The target is a PilZ domain-containing protein from unclassified Candidatus Omnitrophota, possibly a single domain of it, and the binder is a 122-residue nanobody. All structures and binding outcomes here come from computation, with no experimental measurement behind them.

Target sequence: MWSGINRRKFPRASYPCVLSVKRKDQQDTLSTQTENIGLGGICVILPRDLGIFAPVEIRLDLLDGQPVIECDGTVAWVIASKEDKKSESFDTGLEFTNLKRKDAIRINSIIEKIIDTQ

Starting design: QVQLQESGGGLVQAGGSLRLSCAVSGSRSFFLSTDWYRQAPGKQRELVASLTLDDTIKYADSVKGRFTITRDNAKNTVYLQMNSLKPEDTAVYYCHAKEYGKFGGGDKYDYWGQGTQVTVSS

This is the structural model for those sequences.
Amino acid sequence: MWSGINRRKFPRASYPCVLSVKRKDQQDTLSTQTENIGLGGICVILPRDLGIFAPVEIRLDLLDGQPVIECDGTVAWVIASKEDKKSESFDTGLEFTNLKRKDAIRINSIIEKIIDTQ
Amino acid sequence: QVQLQESGGGLVQAGGSLRLSCAVSGSRSFFLSTDWYRQAPGKQRELVASLTLDDTIKYADSVKGRFTITRDNAKNTVYLQMNSLKPEDTAVYYCHAKEYGKFGGGDKYDYWGQGTQVTVSS
Repeated sequence: MWSGINRRKFPRASYPCVLSVKRKDQQDTLSTQTENIGLGGICVILPRDLGIFAPVEIRLDLLDGQPVIECDGTVAWVIASKEDKKSESFDTGLEFTNLKRKDAIRINSIIEKIIDTQ
Repeated sequence: QVQLQESGGGLVQAGGSLRLSCAVSGSRSFFLSTDWYRQAPGKQRELVASLTLDDTIKYADSVKGRFTITRDNAKNTVYLQMNSLKPEDTAVYYCHAKEYGKFGGGDKYDYWGQGTQVTVSS
């Protein structure tokens, strides 16, 4: 007897946002959907290791029709994994360092929608 | 590390007023709520007033019209103005902050101050 589908870390409904992140000392920008979002930071899966404690620039699109949120951050953790493939992915936590209060209120609105659909 | 420090408690006669302060240190994150609770001897801790990130306020029925919760963002401080105090308001008052996981998810964090005694004499 085969088990069910196991393709998501969060099988419950989510409200994905789009995140762009760049190390402050580099030019390359990585973009992806968020895995999770809180008032203190964001979880994403990235194709490369940004380096723990690295300072970053975060651009968060909540897909709510309002302007992109821009905030400084730091890499709080990086966990490398291989998903049955030769390629690596990096579960990455990004901590906000100067999030504005008005942006926090917008993020909290998204968090409350996520809680309501679970 | 997050610390909540209450001040402003004391002894006051019935009908008097006190202003409690809760200073927050050790965090630059935003809380979902910052609240006041109280606990009288032999009773369970009860919510008195709640102030959410979006400025929504709730009061216990027993204090509505007499107590006011406010926030000073520049000072990182939440206040409880207590007017028309009654002997039944006698309790230890605790500052509380709530956070649902810094990075989201299911983790729940509650932070508590050490409490400040309010005693209302008749």

Numbering runs sequentially along each chain, without an antibody scheme. In the starting design, the binder's F30 (CDR1) and L53 (CDR2) lie against the target helix carrying R101, A104, I105 and N108, while its D55 and framework N73 make polar contacts with R101. In CDR3, K102 pairs backbone to backbone with the target's G40 and G41 and forms a salt bridge with E95. Next to it, F103 rests on target strands that include I42, W77 and L94. Each variant is compared with the baseline, the best design so far.

## Variant 1: F30->M

For the F30->M variant, the interface is predicted to bind worse than the baseline. In CDR1, phenylalanine covers the target's L99, K100, R101 and A104, while methionine keeps only the last two. A flexible chain probably covers this patch less well than a flat ring.

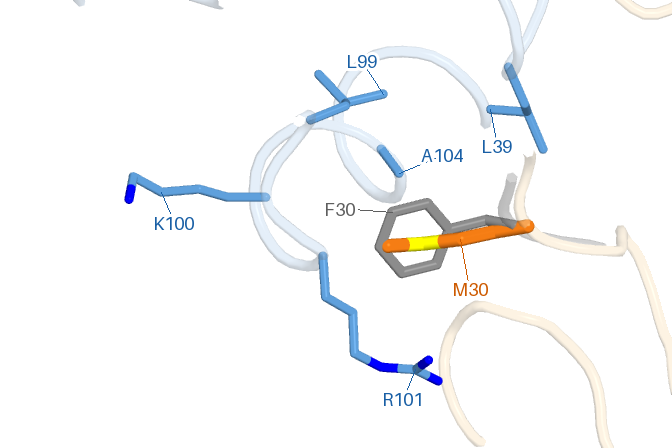
F30->M beside target L99, K100, R101 and A104, with the old side chain gray, the new one orange and target residues blue. Only one of the repeated predictions is pictured each time, with dashes for its possible hydrogen bonds; the text goes by what most predictions agree on, which may be fewer bonds.

## Variant 2: Y100->R

In silico, the Y100->R variant's affinity improves greatly over the baseline. This CDR3 tyrosine has no steady target contact, whereas arginine hydrogen-bonds to the target's N108, packs against I111 and forms a salt bridge with D116. Its long stem and charged tip appear to suit this mixed greasy and acidic surface. R100 is carried forward.

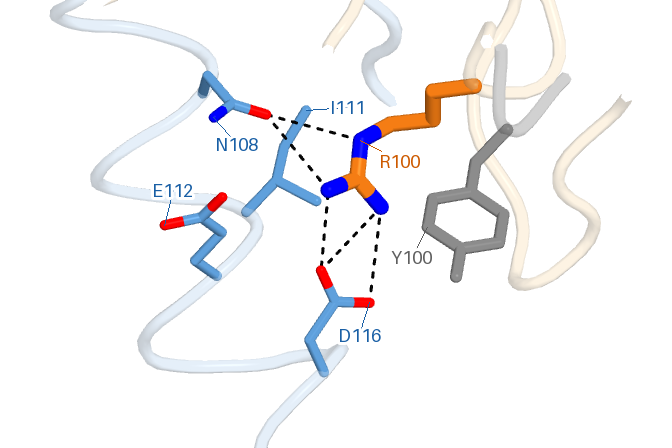
Y100->R with target N108, I111, E112 and D116.

## Variant 3: F30->L

With F30->L, the binder likely ranks below the baseline. Leucine keeps the target's R101 and A104 but loses L99, as methionine does. The binder's L53 regains contact with A104, yet hydrophobicity without the ring's reach seems insufficient.

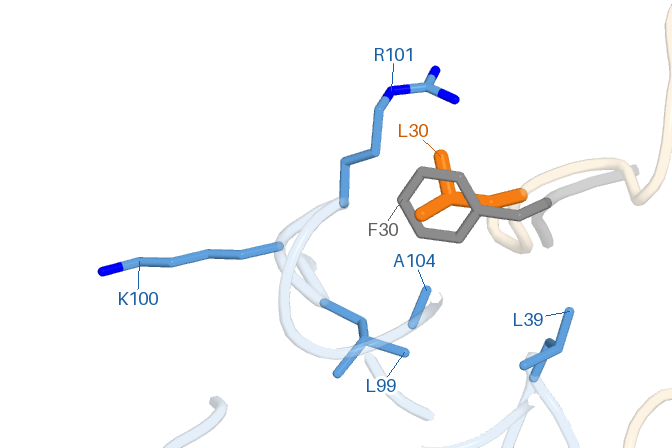
F30->L with target L99, K100, R101 and A104.

## Variant 4: D54->E

With D54->E in place, predicted binding is about the same as for the baseline. The longer CDR2 acid trades packing against the target's I105 for a hydrogen bond to N108, apparently an even exchange. D54 stays.

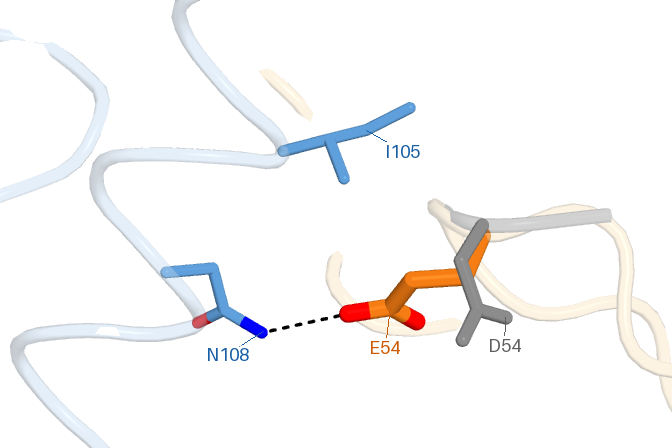
D54->E with target I105 and N108.

## Variant 5: S29->I and G104->A

For the variant combining S29->I and G104->A, the modelled interface binds far worse, and no reliable pose emerges. In the baseline, CDR1's S29 grazes the target's L39 and G40, and CDR3's G104 grazes N36, I37 and G38. Added bulk could disturb either loop, but the two effects cannot be separated.

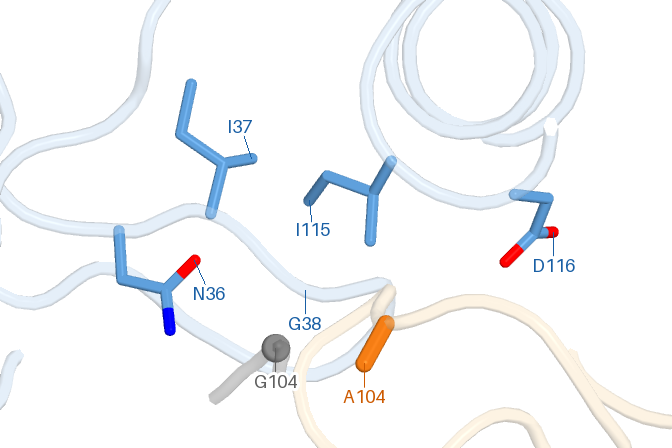
G104->A laid onto the baseline's pose, with target N36, I37 and G38.

## Variant 6: L32->F

In silico, the L32->F variant's affinity declines relative to the baseline. The CDR1 leucine lightly touches the target's L39 and N108, and the larger ring brushes only N108. The binder's S29 and L53 each gain packing, so the contacts do not readily explain the decline.

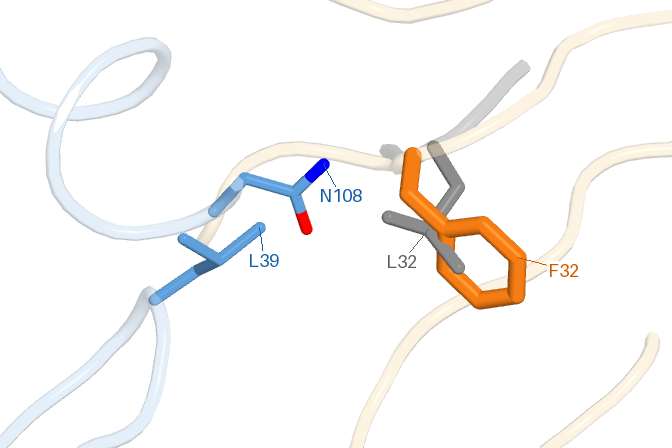
L32->F with target L39 and N108.

## Variant 7: S29->L

With S29->L, the binder likely ranks far below the baseline, and its placement becomes uncertain. Serine sits at the edge of the target's L39 and G40. Leucine may fit poorly there because it is branched and cannot hydrogen-bond to the loop's backbone.

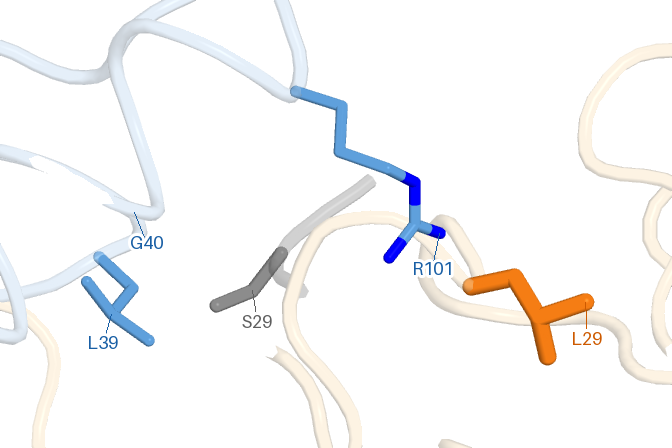
S29->L laid onto the baseline's pose, with target L39, G40 and R101.

## Variant 8: F30->A

With F30->A in place, predicted binding is far weaker than for the baseline, with no dependable pose. A methyl group cannot span the target's L99, R101 and A104. Since methionine and leucine cost less, the ring looks like an anchor that they partly replace.

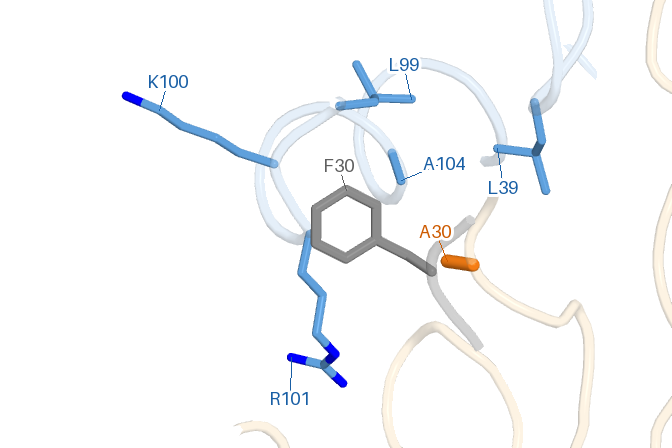
F30->A with target L99, R101 and A104.

## Variant 9: R28->K

For the R28->K variant, the interface is expected to bind much as the baseline does. Neither side chain at this CDR1 position holds a steady target contact, and the charge is conserved. The binder's F103 loses the target's W77 without evident cost. R28 stays for now.

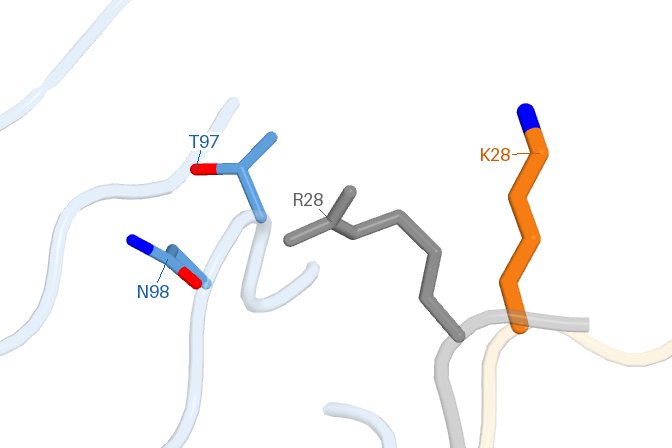
R28->K with target T97 and N98.

## Variant 10: L53->Q

In silico, the L53->Q variant's affinity falls far below the baseline's, and no trustworthy pose is found. Leucine packs against the target's I105 and N108 while a backbone hydrogen bond links it to R101. A polar amide is probably a poor substitute against this partly hydrophobic helix face.

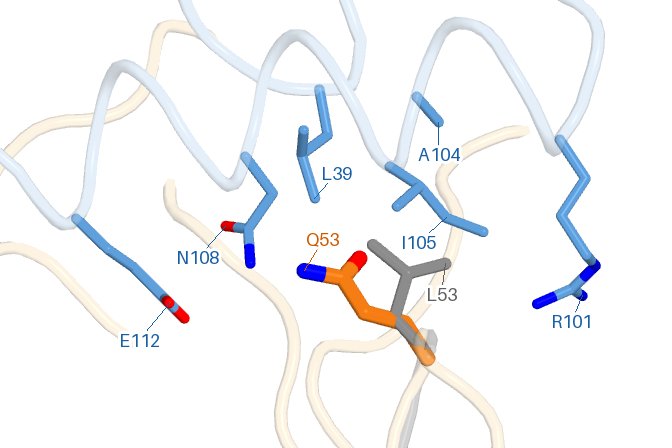
L53->Q laid onto the baseline's pose, with target R101, A104, I105 and N108.

## Variant 11: L53->I and G105->L

With L53->I and G105->L, the binder likely ranks below the baseline. Isoleucine keeps the backbone bond to the target's R101 but packs on A104 instead of I105 and N108. In CDR3, leucine reaches the target's I111, where glycine only skims N36. The altered fit on the helix may matter, though neither substitution is tested alone.

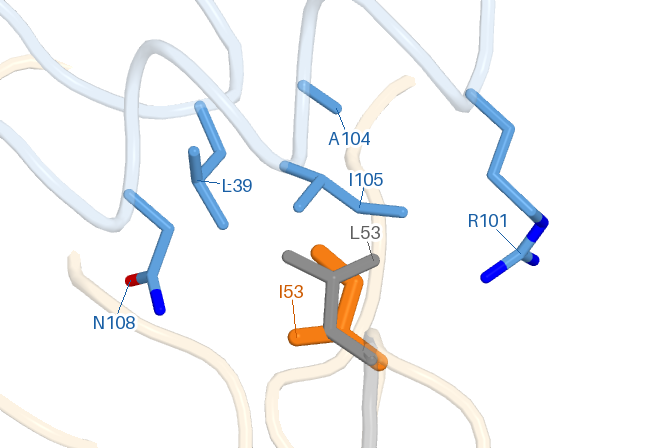
L53->I with target R101, A104, I105 and N108.

## Variant 12: S29->Q

With S29->Q in place, predicted binding is stronger than for the baseline. Glutamine turns serine's glancing touch into packing against the target's L39 and G40, plus a hydrogen bond to the G40 backbone. Given the leucine result, the benefit probably comes from reach combined with a polar tip. The binder's F30 lets go of the target's L99 here, so that contact is not indispensable. Q29 joins the baseline.

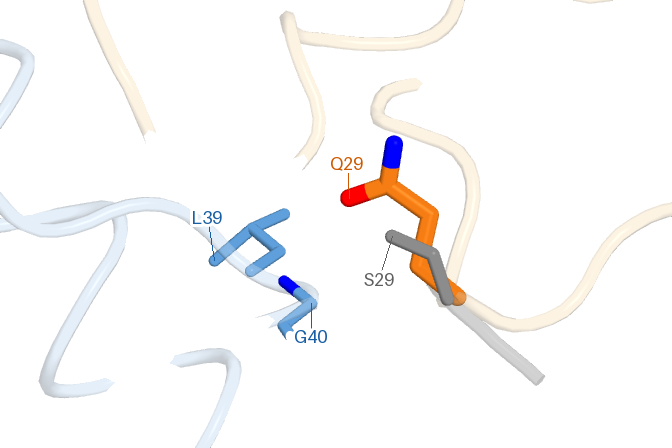
S29->Q with target L39 and G40.

## Variant 13: G106->L

For the G106->L variant, the modelled interface binds about as well as the baseline. This CDR3 glycine just brushes the target's D116, while leucine packs against I115. The new hydrophobic contact brings no clear gain and is not kept.

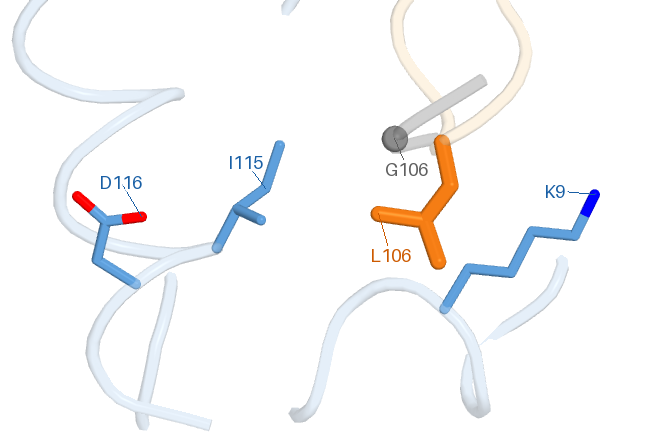
G106->L with target K9, I115 and D116.

## Variant 14: G106->I

In silico, the G106->I variant's affinity is on par with the baseline. Isoleucine loses the faint touch on the target's D116 and finds no steady partner. The side chain at this position seems to matter little, and glycine remains.

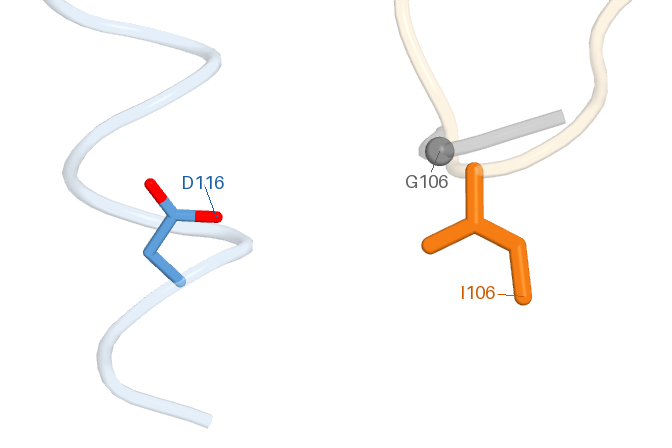
G106->I with target D116.

## Variant 15: R100->W

With R100->W, the binder likely ranks below the baseline. Tryptophan keeps a hydrogen bond to the target's N108 and packs on L39, I111 and I115, but gives up the D116 salt bridge. The binder's F103 also loses a backbone hydrogen bond to the target's N36. Broader packing apparently fails to repay these polar losses.

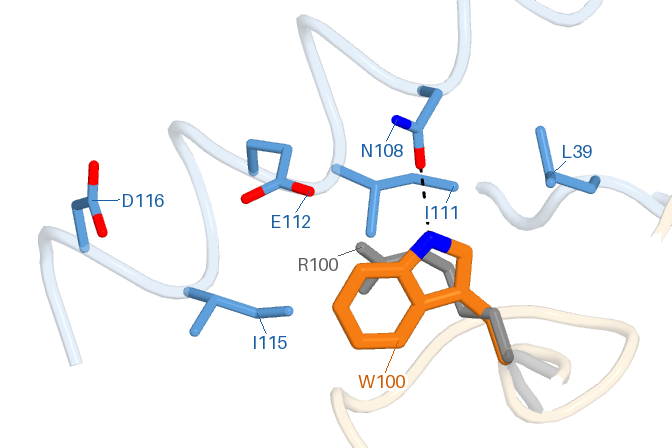
R100->W with target L39, N108, I111, I115 and D116.

## Variant 16: F30->P and R100->N

With F30->P and R100->N in place, predicted binding is far weaker than for the baseline. Proline keeps the target's A104 but loses K100 and R101. Asparagine, short and neutral, only grazes L39 and N108, giving up arginine's hydrogen bond, packing and salt bridge. Both plausibly contribute, in unknown shares.

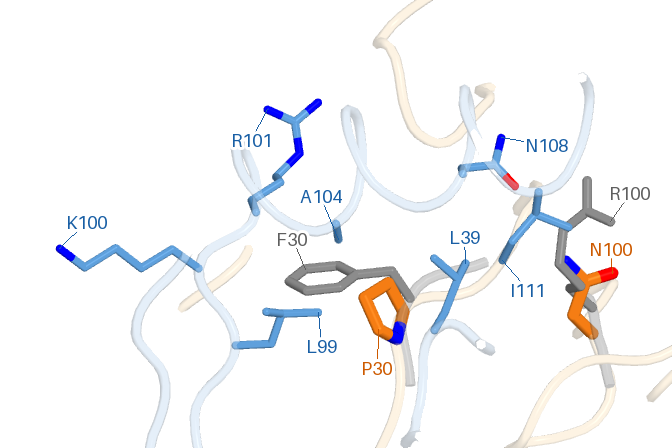
F30->P and R100->N with target K100, R101, A104, N108 and I111.

## Variant 17: L53->I and R100->N

For the variant combining L53->I and R100->N, the interface is predicted to bind far worse. Isoleucine retains the backbone bond and the target's A104 and N108, but stops packing on R101 and I105. Asparagine makes only faint contact with I111 and I115. Both variants carrying N100 fall steeply, which suggests that losing arginine is costly without isolating its effect.

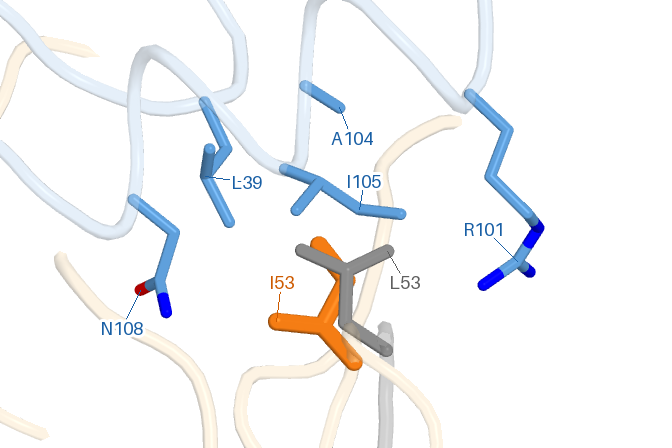
L53->I with target R101, A104, I105 and N108.

## Variant 18: R28->K and G104->R

In silico, the affinity of the variant with R28->K and G104->R improves over the baseline. R28 has by now formed a salt bridge with the target's E95, which lysine barely reaches. Arginine at binder position 104 packs against the target's N36, where glycine only grazes the surface. The binder's Q29 and R100 also gain contacts with the target's L39. R28->K alone is neutral on an earlier baseline, so G104->R is the likelier source of the gain, though it is never tested alone. Both are kept.

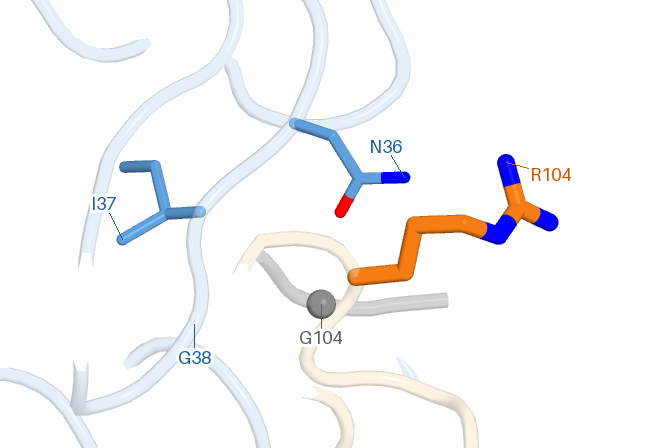
G104->R with target N36, I37 and G38.

## The resulting design

The best design overall carries R28->K, S29->Q, Y100->R and G104->R. It is predicted to bind far better than the start, with a confidently modelled interface.

Final sequence: QVQLQESGGGLVQAGGSLRLSCAVSGSKQFFLSTDWYRQAPGKQRELVASLTLDDTIKYADSVKGRFTITRDNAKNTVYLQMNSLKPEDTAVYYCHAKERGKFRGGDKYDYWGQGTQVTVSS

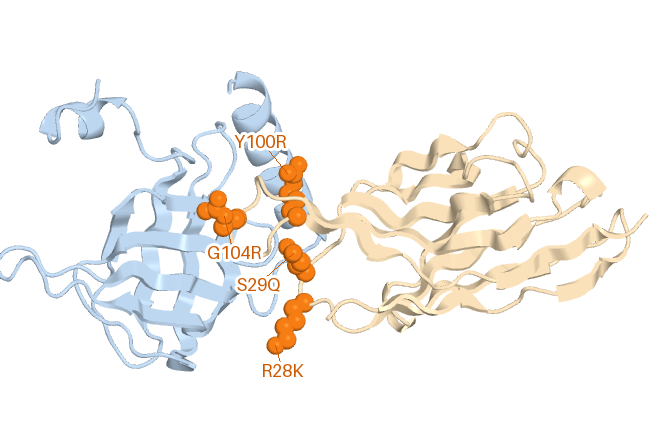
The whole final complex, with the target pale blue, the binder pale orange and side chains that differ from the start as orange spheres.

## What this target wants

On the target's helix, the predictions favor an aromatic ring at binder position 30, over R101 and A104, and leucine at 53, against I105 and N108. At binder position 100 they favor a long, positive side chain: arginine packs on the target's L39 and I111, bonds to N108 and pairs with an acid, E112 in the final model and D116 earlier.

Along the target's N36 to G41 stretch, they favor hydrogen bonds to the backbone, supplied by the binder's Q29, K102 and G105, with R104 packing alongside. The binder's K102 and F103 hold the target's E95 and neighboring strands, but are never substituted, so their importance is inferred from contacts alone. Binder positions 28, 54 and 106 tolerate the changes tried.

The predictions disfavor smaller or nonaromatic side chains at binder position 30, leucine at 29, phenylalanine at 32, glutamine at 53, and giving up the positive charge at 100. Extra hydrophobic contact alone does not improve predicted binding in these variants.